User: A phenylalanine on a strand of Hfq, an RNA-binding protein from Bacillota, sits beside a helix at this binding site.

The target sequence: MKQAINIQDQILNQLRKDGTLVTVFLLNGYQIRGQVKAFDNFTVLLESEGKQQLVYKHGISTFVPAKAVKIQAVEAER

The starting minibinder: SQAFLVFDPAIDDPAYAARKRPHLEKAARQFKREGDRASLELILLILRQEREKVSPEVARILDYYIRLFERAIAEQ

A model of the two together, with the target as the first chain:
């Protein structure tokens, strides 16, 4: 099945592959810092100092990587 | 530094979309002030993609955010 490439998922996947430290800003005003270890449509698994935190995407505002992420441009489906 | 919007379109709910408003307004002001065009453009791209996945009511909320970031870019 052909689907548009999700930019959010591309970024998360590149961060996971690179092991880049990210700061995750939550909608409740708190921050979580860690590396992206896994993610799916609903969640992101972060790891810092051997401890893992599962964060729901709907609780996240933005995330800021410690260094720039290179992503492939989204192919137009139209 | 780059900032990325996280939006879960499976939650097609105006209240959820509206909760992002203070965060996105702050981000738009901050990245405009910092001259961080890359972050503004990436958030805008994500907003445009997510707009196509939601109901008209949520899309109208995302359209406000889209215009906010478009203006921030234009005022660079």
């Amino acid at each position: 099945m052909k689907q548009a490439i999700n930019i959010q998922d591309q970024i998360l996947n590149q961060l996971r592959k690179d092991g880049t430290l990210v700061t995750v800003f939550l909608l409740n005003g708190y921050q979580i810092r860690g590396q992206v270890k896994a993610f799916d449509n609903f969640t992101v698994l972060l790891e810092s100092e051997g401890k893992q935190q599962l964060v729901y995407k709907h609780g996240i505002s933005t995330f800021v990587p410690a260094k720039a992420v290179k992503i492939q441009a989204v192919e137009a489906e139209r | 530094s780059q900032a990325f919007l996280v939006f879960d379109p499976a939650i097609d709910d105006p209240a959820y979309a509206a909760r992002k408003r203070p965060h996105l307004e702050k981000a738009a002001r901050q990245f405009k002030r910092e001259g961080d065009r890359a972050s503004l453009e990436l958030i805008l791209l994500i907003l445009r993609q997510e707009r196509e996945k939601v109901s008209p009511e949520v899309a109208r909320i995302l359209d406000y955010y889209i215009r906010l970031f478009e203006r921030a870019i234009a005022e660079q």

How do they meet?

Model: A binder loop pairs its backbone with Hfq's Ser61 and Phe63. The binder's first helix meets Hfq's Leu27, and its second meets Hfq's Ile7 and Gln8. All structures and outcomes here are computed by a prediction model, not measured.

User: What does the binder do with leucine in place of Phe4 and isoleucine in place of His23?

Model: Loop residue Phe4 touches Hfq's Ile11, Phe63, Pro65 and Val69, while first-helix His23 touches Hfq's Ser61 and hydrogen-bonds to its Leu27 backbone. This step comes out behind in the prediction. No reliable pose emerges, so lost aromatic packing or hydrogen bonding is only a possible cause.

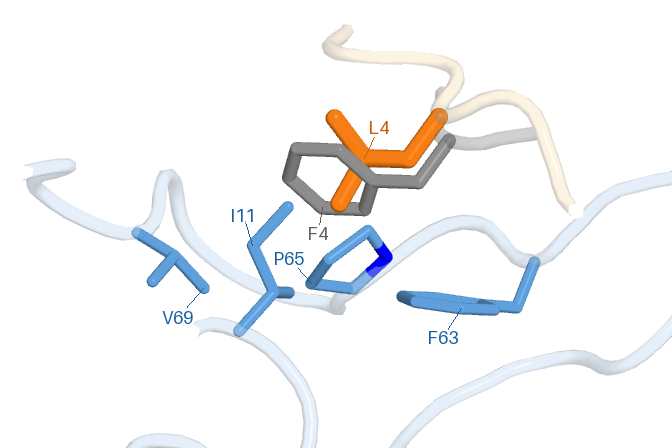
Leucine (orange) in place of Phe4 (gray), with target Ile11, Phe63, Pro65 and Val69 in blue. Here and below, any dashes link polar atoms that lie close in one sampled model; only those that persist from model to model count as bonds in the text.

User: And isoleucine in place of Val6, with glutamate in place of Ala38?

Model: Val6, in the loop, rests against Hfq's Lys57, Ile60 and Phe63; second-helix Ala38 has no lasting contact. The pair is predicted to improve binding and becomes the baseline, the design that further swaps build on. Ile6 keeps those neighbours and the backbone bond to Hfq's Ser61, perhaps filling the space better. Glu38 stays off the interface, and binder Leu42 loses contact with Hfq's Ile11.

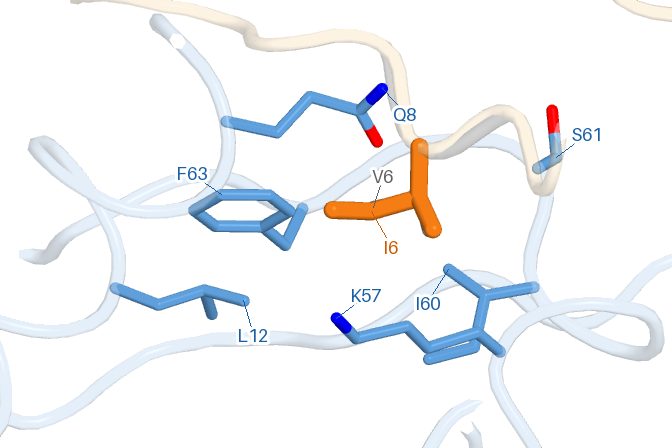
Isoleucine in place of Val6, with target Lys57, Ile60 and Phe63.

User: What about isoleucine in place of Leu5 and alanine in place of Pro9?

Model: Both are loop residues: Leu5 grazes Hfq's Gln8, Ser61 and Thr62, and Pro9 has no regular partner. The variant scores above the baseline, and both swaps carry forward. Their own contacts are unchanged, but binder Ala3, Lys20 and Leu42 gain packing against Hfq's Val64, Leu27 and Ile11, respectively, suggesting that the binder settles more closely.

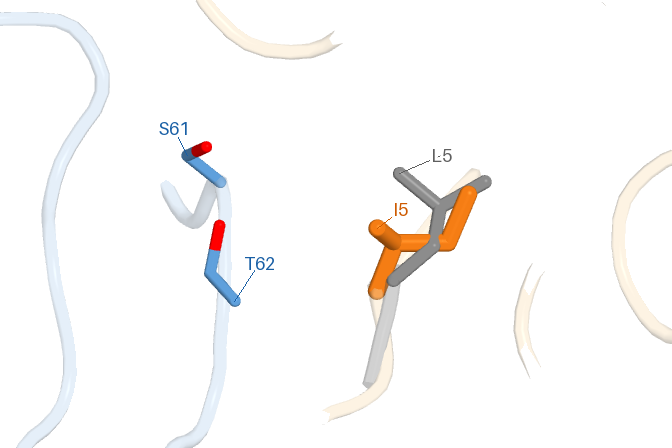
Isoleucine in place of Leu5, with target Ser61 and Thr62.

User: How about glutamate in place of Ala10 and aspartate in place of Gln49?

Model: Loop residue Ala10 lacks a stable contact; second-helix Gln49 hydrogen-bonds to Hfq's backbone at Ile5 and Ile7. The step is expected to reduce affinity. Glu10 reaches Hfq's Phe42, but Asp49 keeps only the bond to Hfq's Ile7, plausibly because it is shorter and lacks an amide donor. Binder Ile6 also loses its backbone bond.

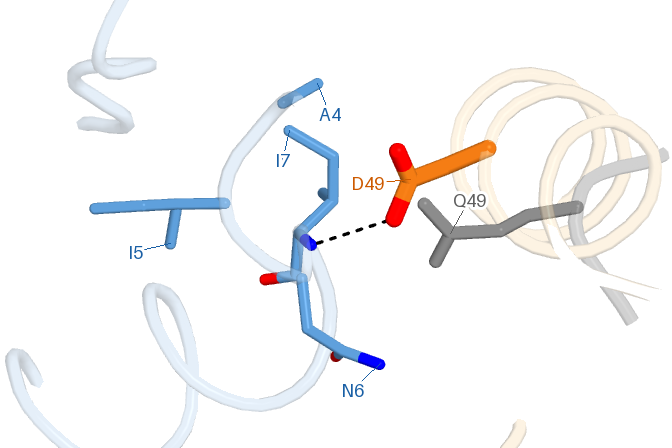
Aspartate in place of Gln49, with target Ile5, Asn6 and Ile7.

User: Serine in place of Phe4, plus lysine in place of Gln49?

Model: Phe4 now nestles among Hfq's Ile11, Leu12, Leu15 and Phe63, and Gln49 makes its two backbone bonds. This variant heavily underperforms in silico, with no dependable pose. Serine probably leaves the hydrophobic patch uncovered, though lysine may also contribute.

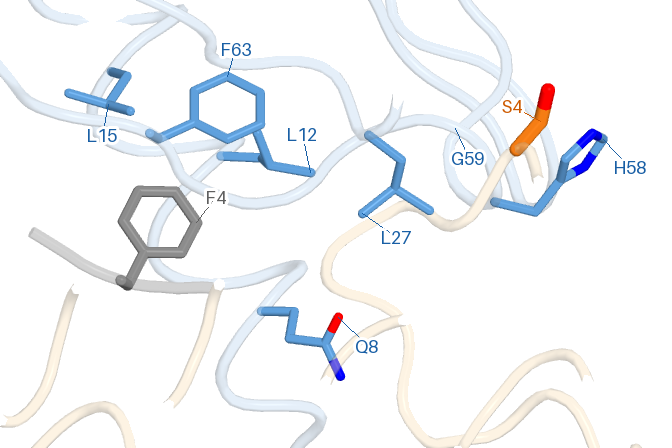
Serine in place of Phe4, overlaid on the earlier pose, with target Leu12, Leu15 and Phe63.

User: What happens with leucine in place of Gln2 and tryptophan in place of Ile6?

Model: Gln2, in the loop, bonds to Hfq's Val69 backbone; Ile6 touches Hfq's Lys57, Ile60 and Phe63. The result scores far below the baseline. Leu2 trades that bond for packing against Hfq's Ile71. Trp6 adds Hfq's Gln8 and Leu12 and a bond to its Lys57 backbone, but may be too bulky to sit comfortably.

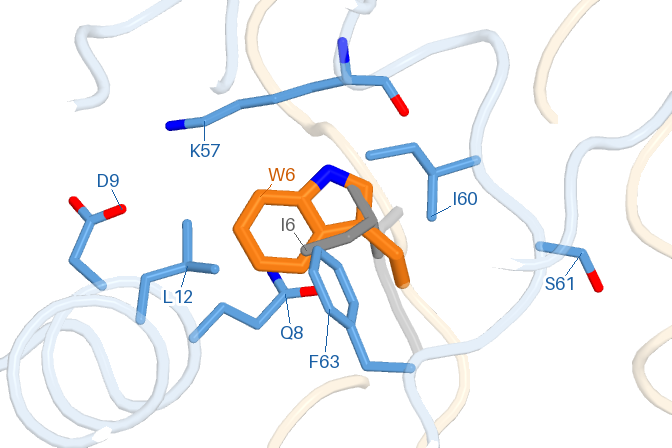
Tryptophan in place of Ile6, with target Gln8, Leu12, Lys57 and Phe63.

User: And tyrosine in place of Ile46, with methionine in place of Glu50?

Model: On the second helix, Ile46 lies against Hfq's Ile7 and Gln8, and Glu50 hydrogen-bonds to that glutamine. The swaps are predicted to impair binding severely. The binder's placement is uncertain; crowding by the ring or loss of the polar partner could be responsible.

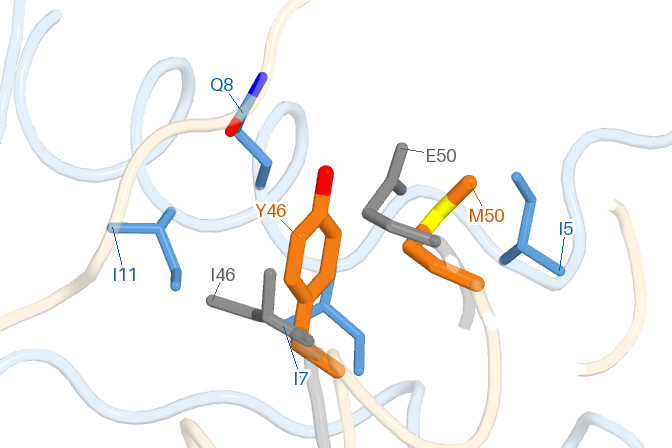
Tyrosine in place of Ile46 and methionine in place of Glu50, with target Ile7 and Gln8.

User: Methionine in place of Gln2, and glutamine in place of Phe4?

Model: Gln2 holds Hfq's Val69 backbone, and Phe4 covers the patch around Hfq's Phe63. This pair comes out far behind in the prediction and has no trustworthy pose. A polar amide presumably suits that oily surface poorly.

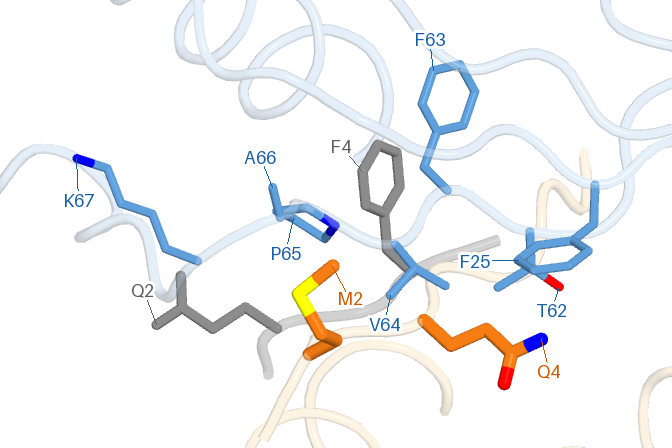
Glutamine in place of Phe4 and methionine in place of Gln2, overlaid on the earlier pose, with target Phe63 and Pro65.

User: What if methionine in place of Gln2 accompanies tryptophan in place of Phe4?

Model: The same backbone bond and patch are involved. The step is expected to reduce affinity sharply, and the pose is unresolved. Tryptophan may be oversized, although the shared methionine could contribute to both results.

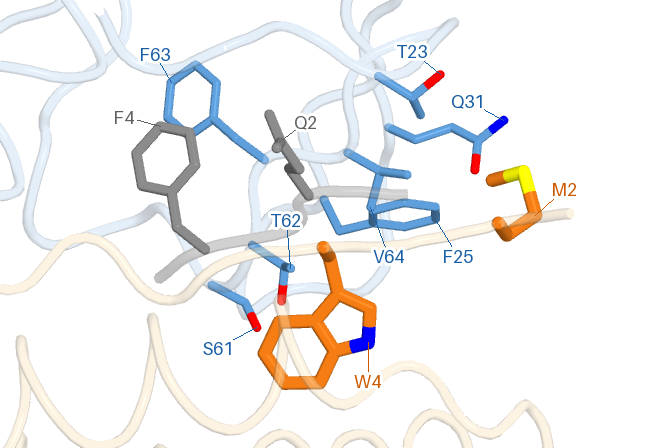
Tryptophan in place of Phe4 and methionine in place of Gln2, overlaid on the earlier pose, with target Phe25 and Phe63.

User: How about serine in place of Ile6 and tryptophan in place of Arg19?

Model: Ile6 sits by Hfq's Ile60 and Phe63, and first-helix Arg19 leans on Hfq's Leu27. The variant underperforms badly in silico. It cannot be placed reliably, but a small polar serine would likely sacrifice hydrophobic packing.

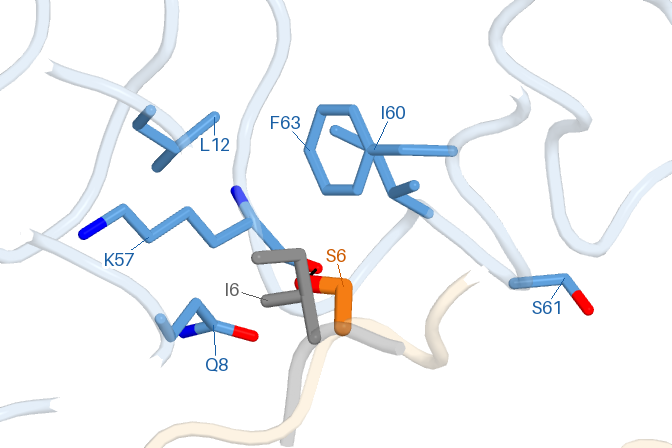
Serine in place of Ile6, with target Lys57, Ile60 and Phe63.

User: Methionine in place of Ile5, with leucine in place of Ile6?

Model: Ile5 skims Hfq's Gln8, Ser61 and Thr62, while Ile6 meets Hfq's Lys57, Ile60 and Phe63. The pair scores far below the baseline. Those contacts survive, so they offer no explanation. Isoleucine branches next to the backbone, which may help hold this loop extended.

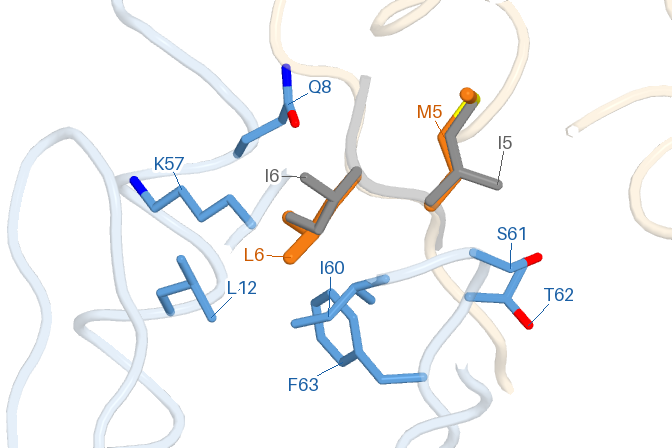
Leucine in place of Ile6 and methionine in place of Ile5, with target Ser61, Thr62 and Phe63.

User: What about tryptophan in place of Ala3 and phenylalanine in place of Arg19?

Model: Ala3, in the loop, touches Hfq's Val64, and Arg19 touches Hfq's Leu27. The swaps are predicted to impair binding greatly. No convincing pose results; either ring might be hard to accommodate.

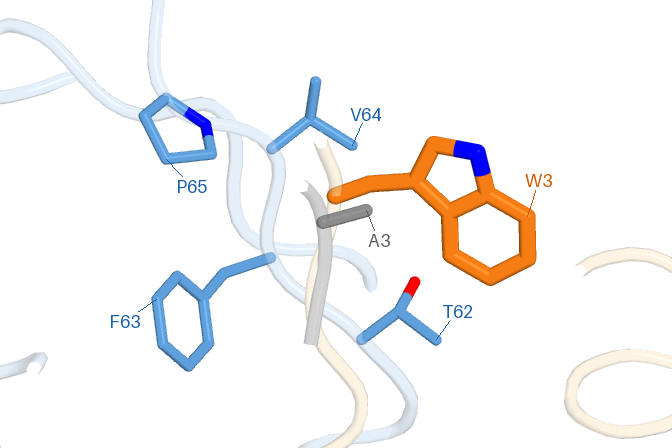
Tryptophan in place of Ala3, with target Val64 and Pro65.

User: And methionine in place of Lys20, with lysine in place of Arg48?

Model: First-helix Lys20 touches Hfq's Leu27 and bonds to its Ile60 backbone; second-helix Arg48 has no persistent contact. This step outperforms the baseline in silico and replaces it. Met20 gives up the bond and lies against Hfq's Leu27 and Ser61, where an uncharged chain may be easier to bury. Lys48 stays off the interface, while binder Asp8 gains contact with Hfq's His58.

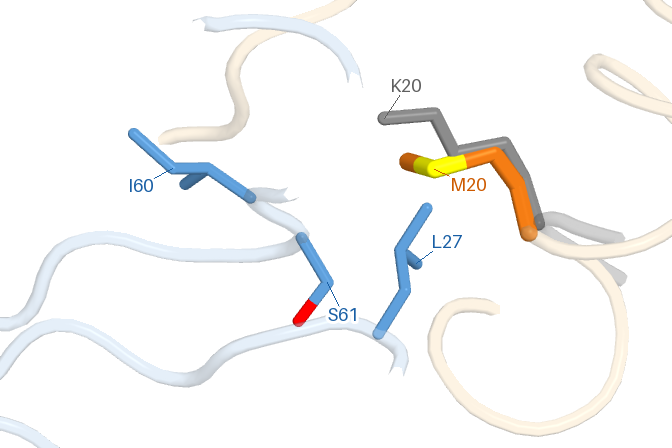
Methionine in place of Lys20, with target Leu27, Ile60 and Ser61.

User: Lysine in place of Arg19, plus aspartate in place of Ile61?

Model: Arg19 rests on Hfq's Leu27, whereas Ile61, in the binder's third helix, has no regular target partner. The variant comes out far behind in the prediction. Lys19 keeps the contact, but binder Ile6 loses its backbone bond. Aspartate might unsettle the binder's own fold.

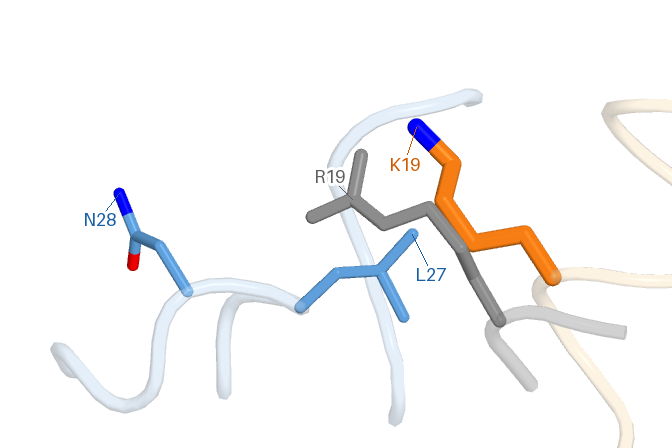
Lysine in place of Arg19, with target Leu27 and Asn28.

User: What about tyrosine in place of Ile6 and leucine in place of His23?

Model: Ile6 now touches Hfq's Gln8, Leu12, Lys57, Ile60 and Phe63; His23 bonds to Hfq's Leu27 backbone. The pair is expected to reduce affinity substantially. Tyr6 adds a hydrogen bond to Hfq's Lys57, while Leu23 loses histidine's bond and its contact with Hfq's Ser61. Those losses or tyrosine's bulk could explain it.

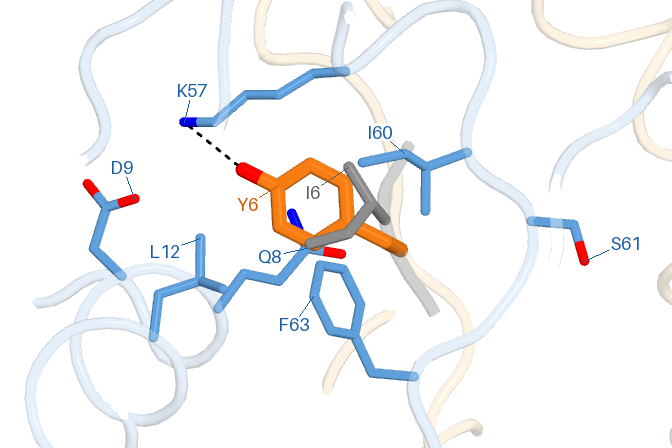
Tyrosine in place of Ile6, with target Leu12, Lys57 and Phe63.

User: How do glutamate in place of Ala10 and aspartate in place of Gln49 fare on this baseline?

Model: Ala10 still lacks a partner, and Gln49 still bonds to Hfq's Ile5 and Ile7. Here the pair scores far below the baseline. Glu10 again reaches Hfq's Phe42, and the bonds to Hfq's Ile5 and Ser61 disappear. Binder Ile6 also loses Hfq's Leu12 and Ile60, suggesting a displaced loop.

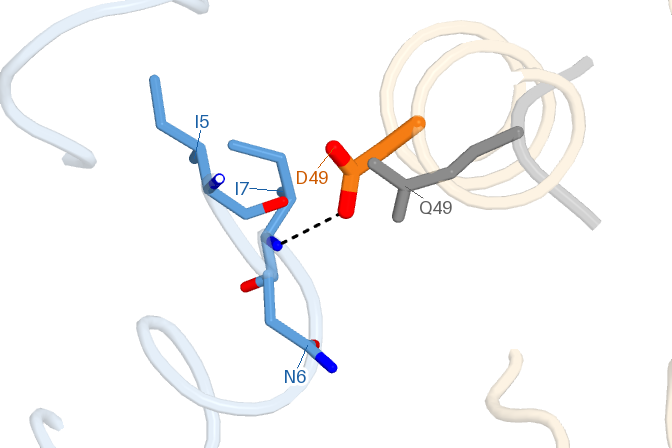
Aspartate in place of Gln49, with target Ile5, Asn6 and Ile7.

User: Histidine in place of Ile6, with tyrosine in place of Lys53?

Model: Ile6 fills the space beside Hfq's Phe63, and second-helix Lys53 brushes Hfq's Asn6. The step is predicted to impair binding markedly. His6 and Tyr53 hydrogen-bond to Hfq's Gln8 and Gln3, respectively, but binder Phe4 loses Hfq's Leu15. A polar ring may fit poorly among the hydrophobic neighbours of position 6.

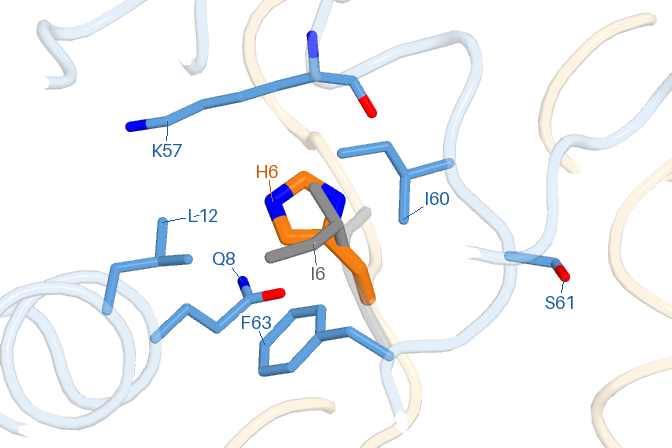
Histidine in place of Ile6, with target Gln8, Ile60 and Phe63.

User: And valine in place of Ala3, with tyrosine in place of Arg19?

Model: Ala3 now only grazes Hfq's Phe63, Val64 and Pro65, and Arg19 contacts Hfq's Leu27. This variant strongly underperforms in silico, leaving no reliable pose. Every aromatic tried at position 19 shares that result, which hints at a poor fit, though each has a companion swap.

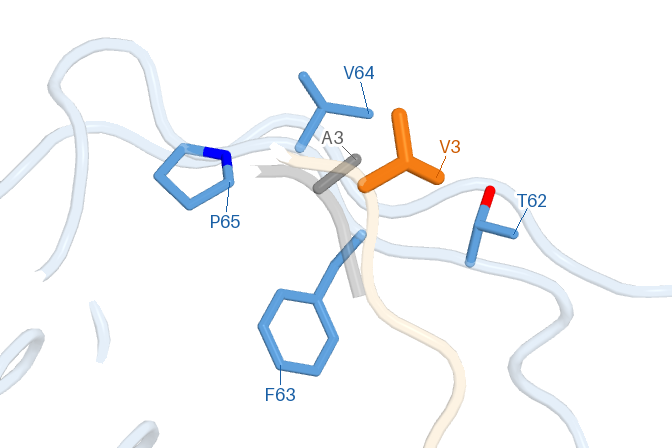
Valine in place of Ala3, with target Phe63, Val64 and Pro65.

User: Which design is best overall?

Model: It has isoleucine in place of both Leu5 and Val6, alanine in place of Pro9, methionine in place of Lys20, glutamate in place of Ala38 and lysine in place of Arg48. It scores far above the start, with a confidently predicted interface.

Its sequence: SQAFIIFDAAIDDPAYAARMRPHLEKAARQFKREGDRESLELILLILKQEREKVSPEVARILDYYIRLFERAIAEQ

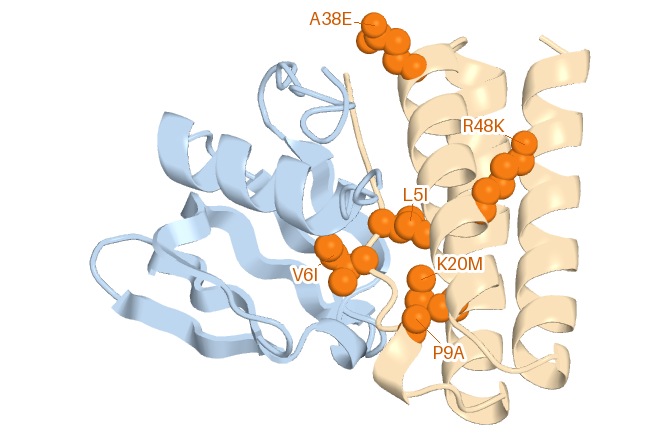
The final complex, with the target pale blue, the binder pale orange and changed side chains as orange spheres.

User: What does this target want from a binder?

Model: The predictions favor a loop paired with Hfq's Ser61 and Phe63, carrying phenylalanine at binder position 4 and a compact, beta-branched hydrophobic residue at 6. Near Hfq's Leu27, they favor binder Arg19, a flexible nonpolar chain at 20 and hydrogen-bonding His23. Around Hfq's Ile7 and Gln8, they favor binder Ile46 for packing, with Gln49 and Glu50 for hydrogen bonds.

They disfavor smaller, larger or polar replacements at 4; rings, serine or leucine at 6; aromatics at 19; and charge at 49. Extra contacts alone do not ensure better predicted binding. Because every swap comes paired with another, each single-position preference remains an inference.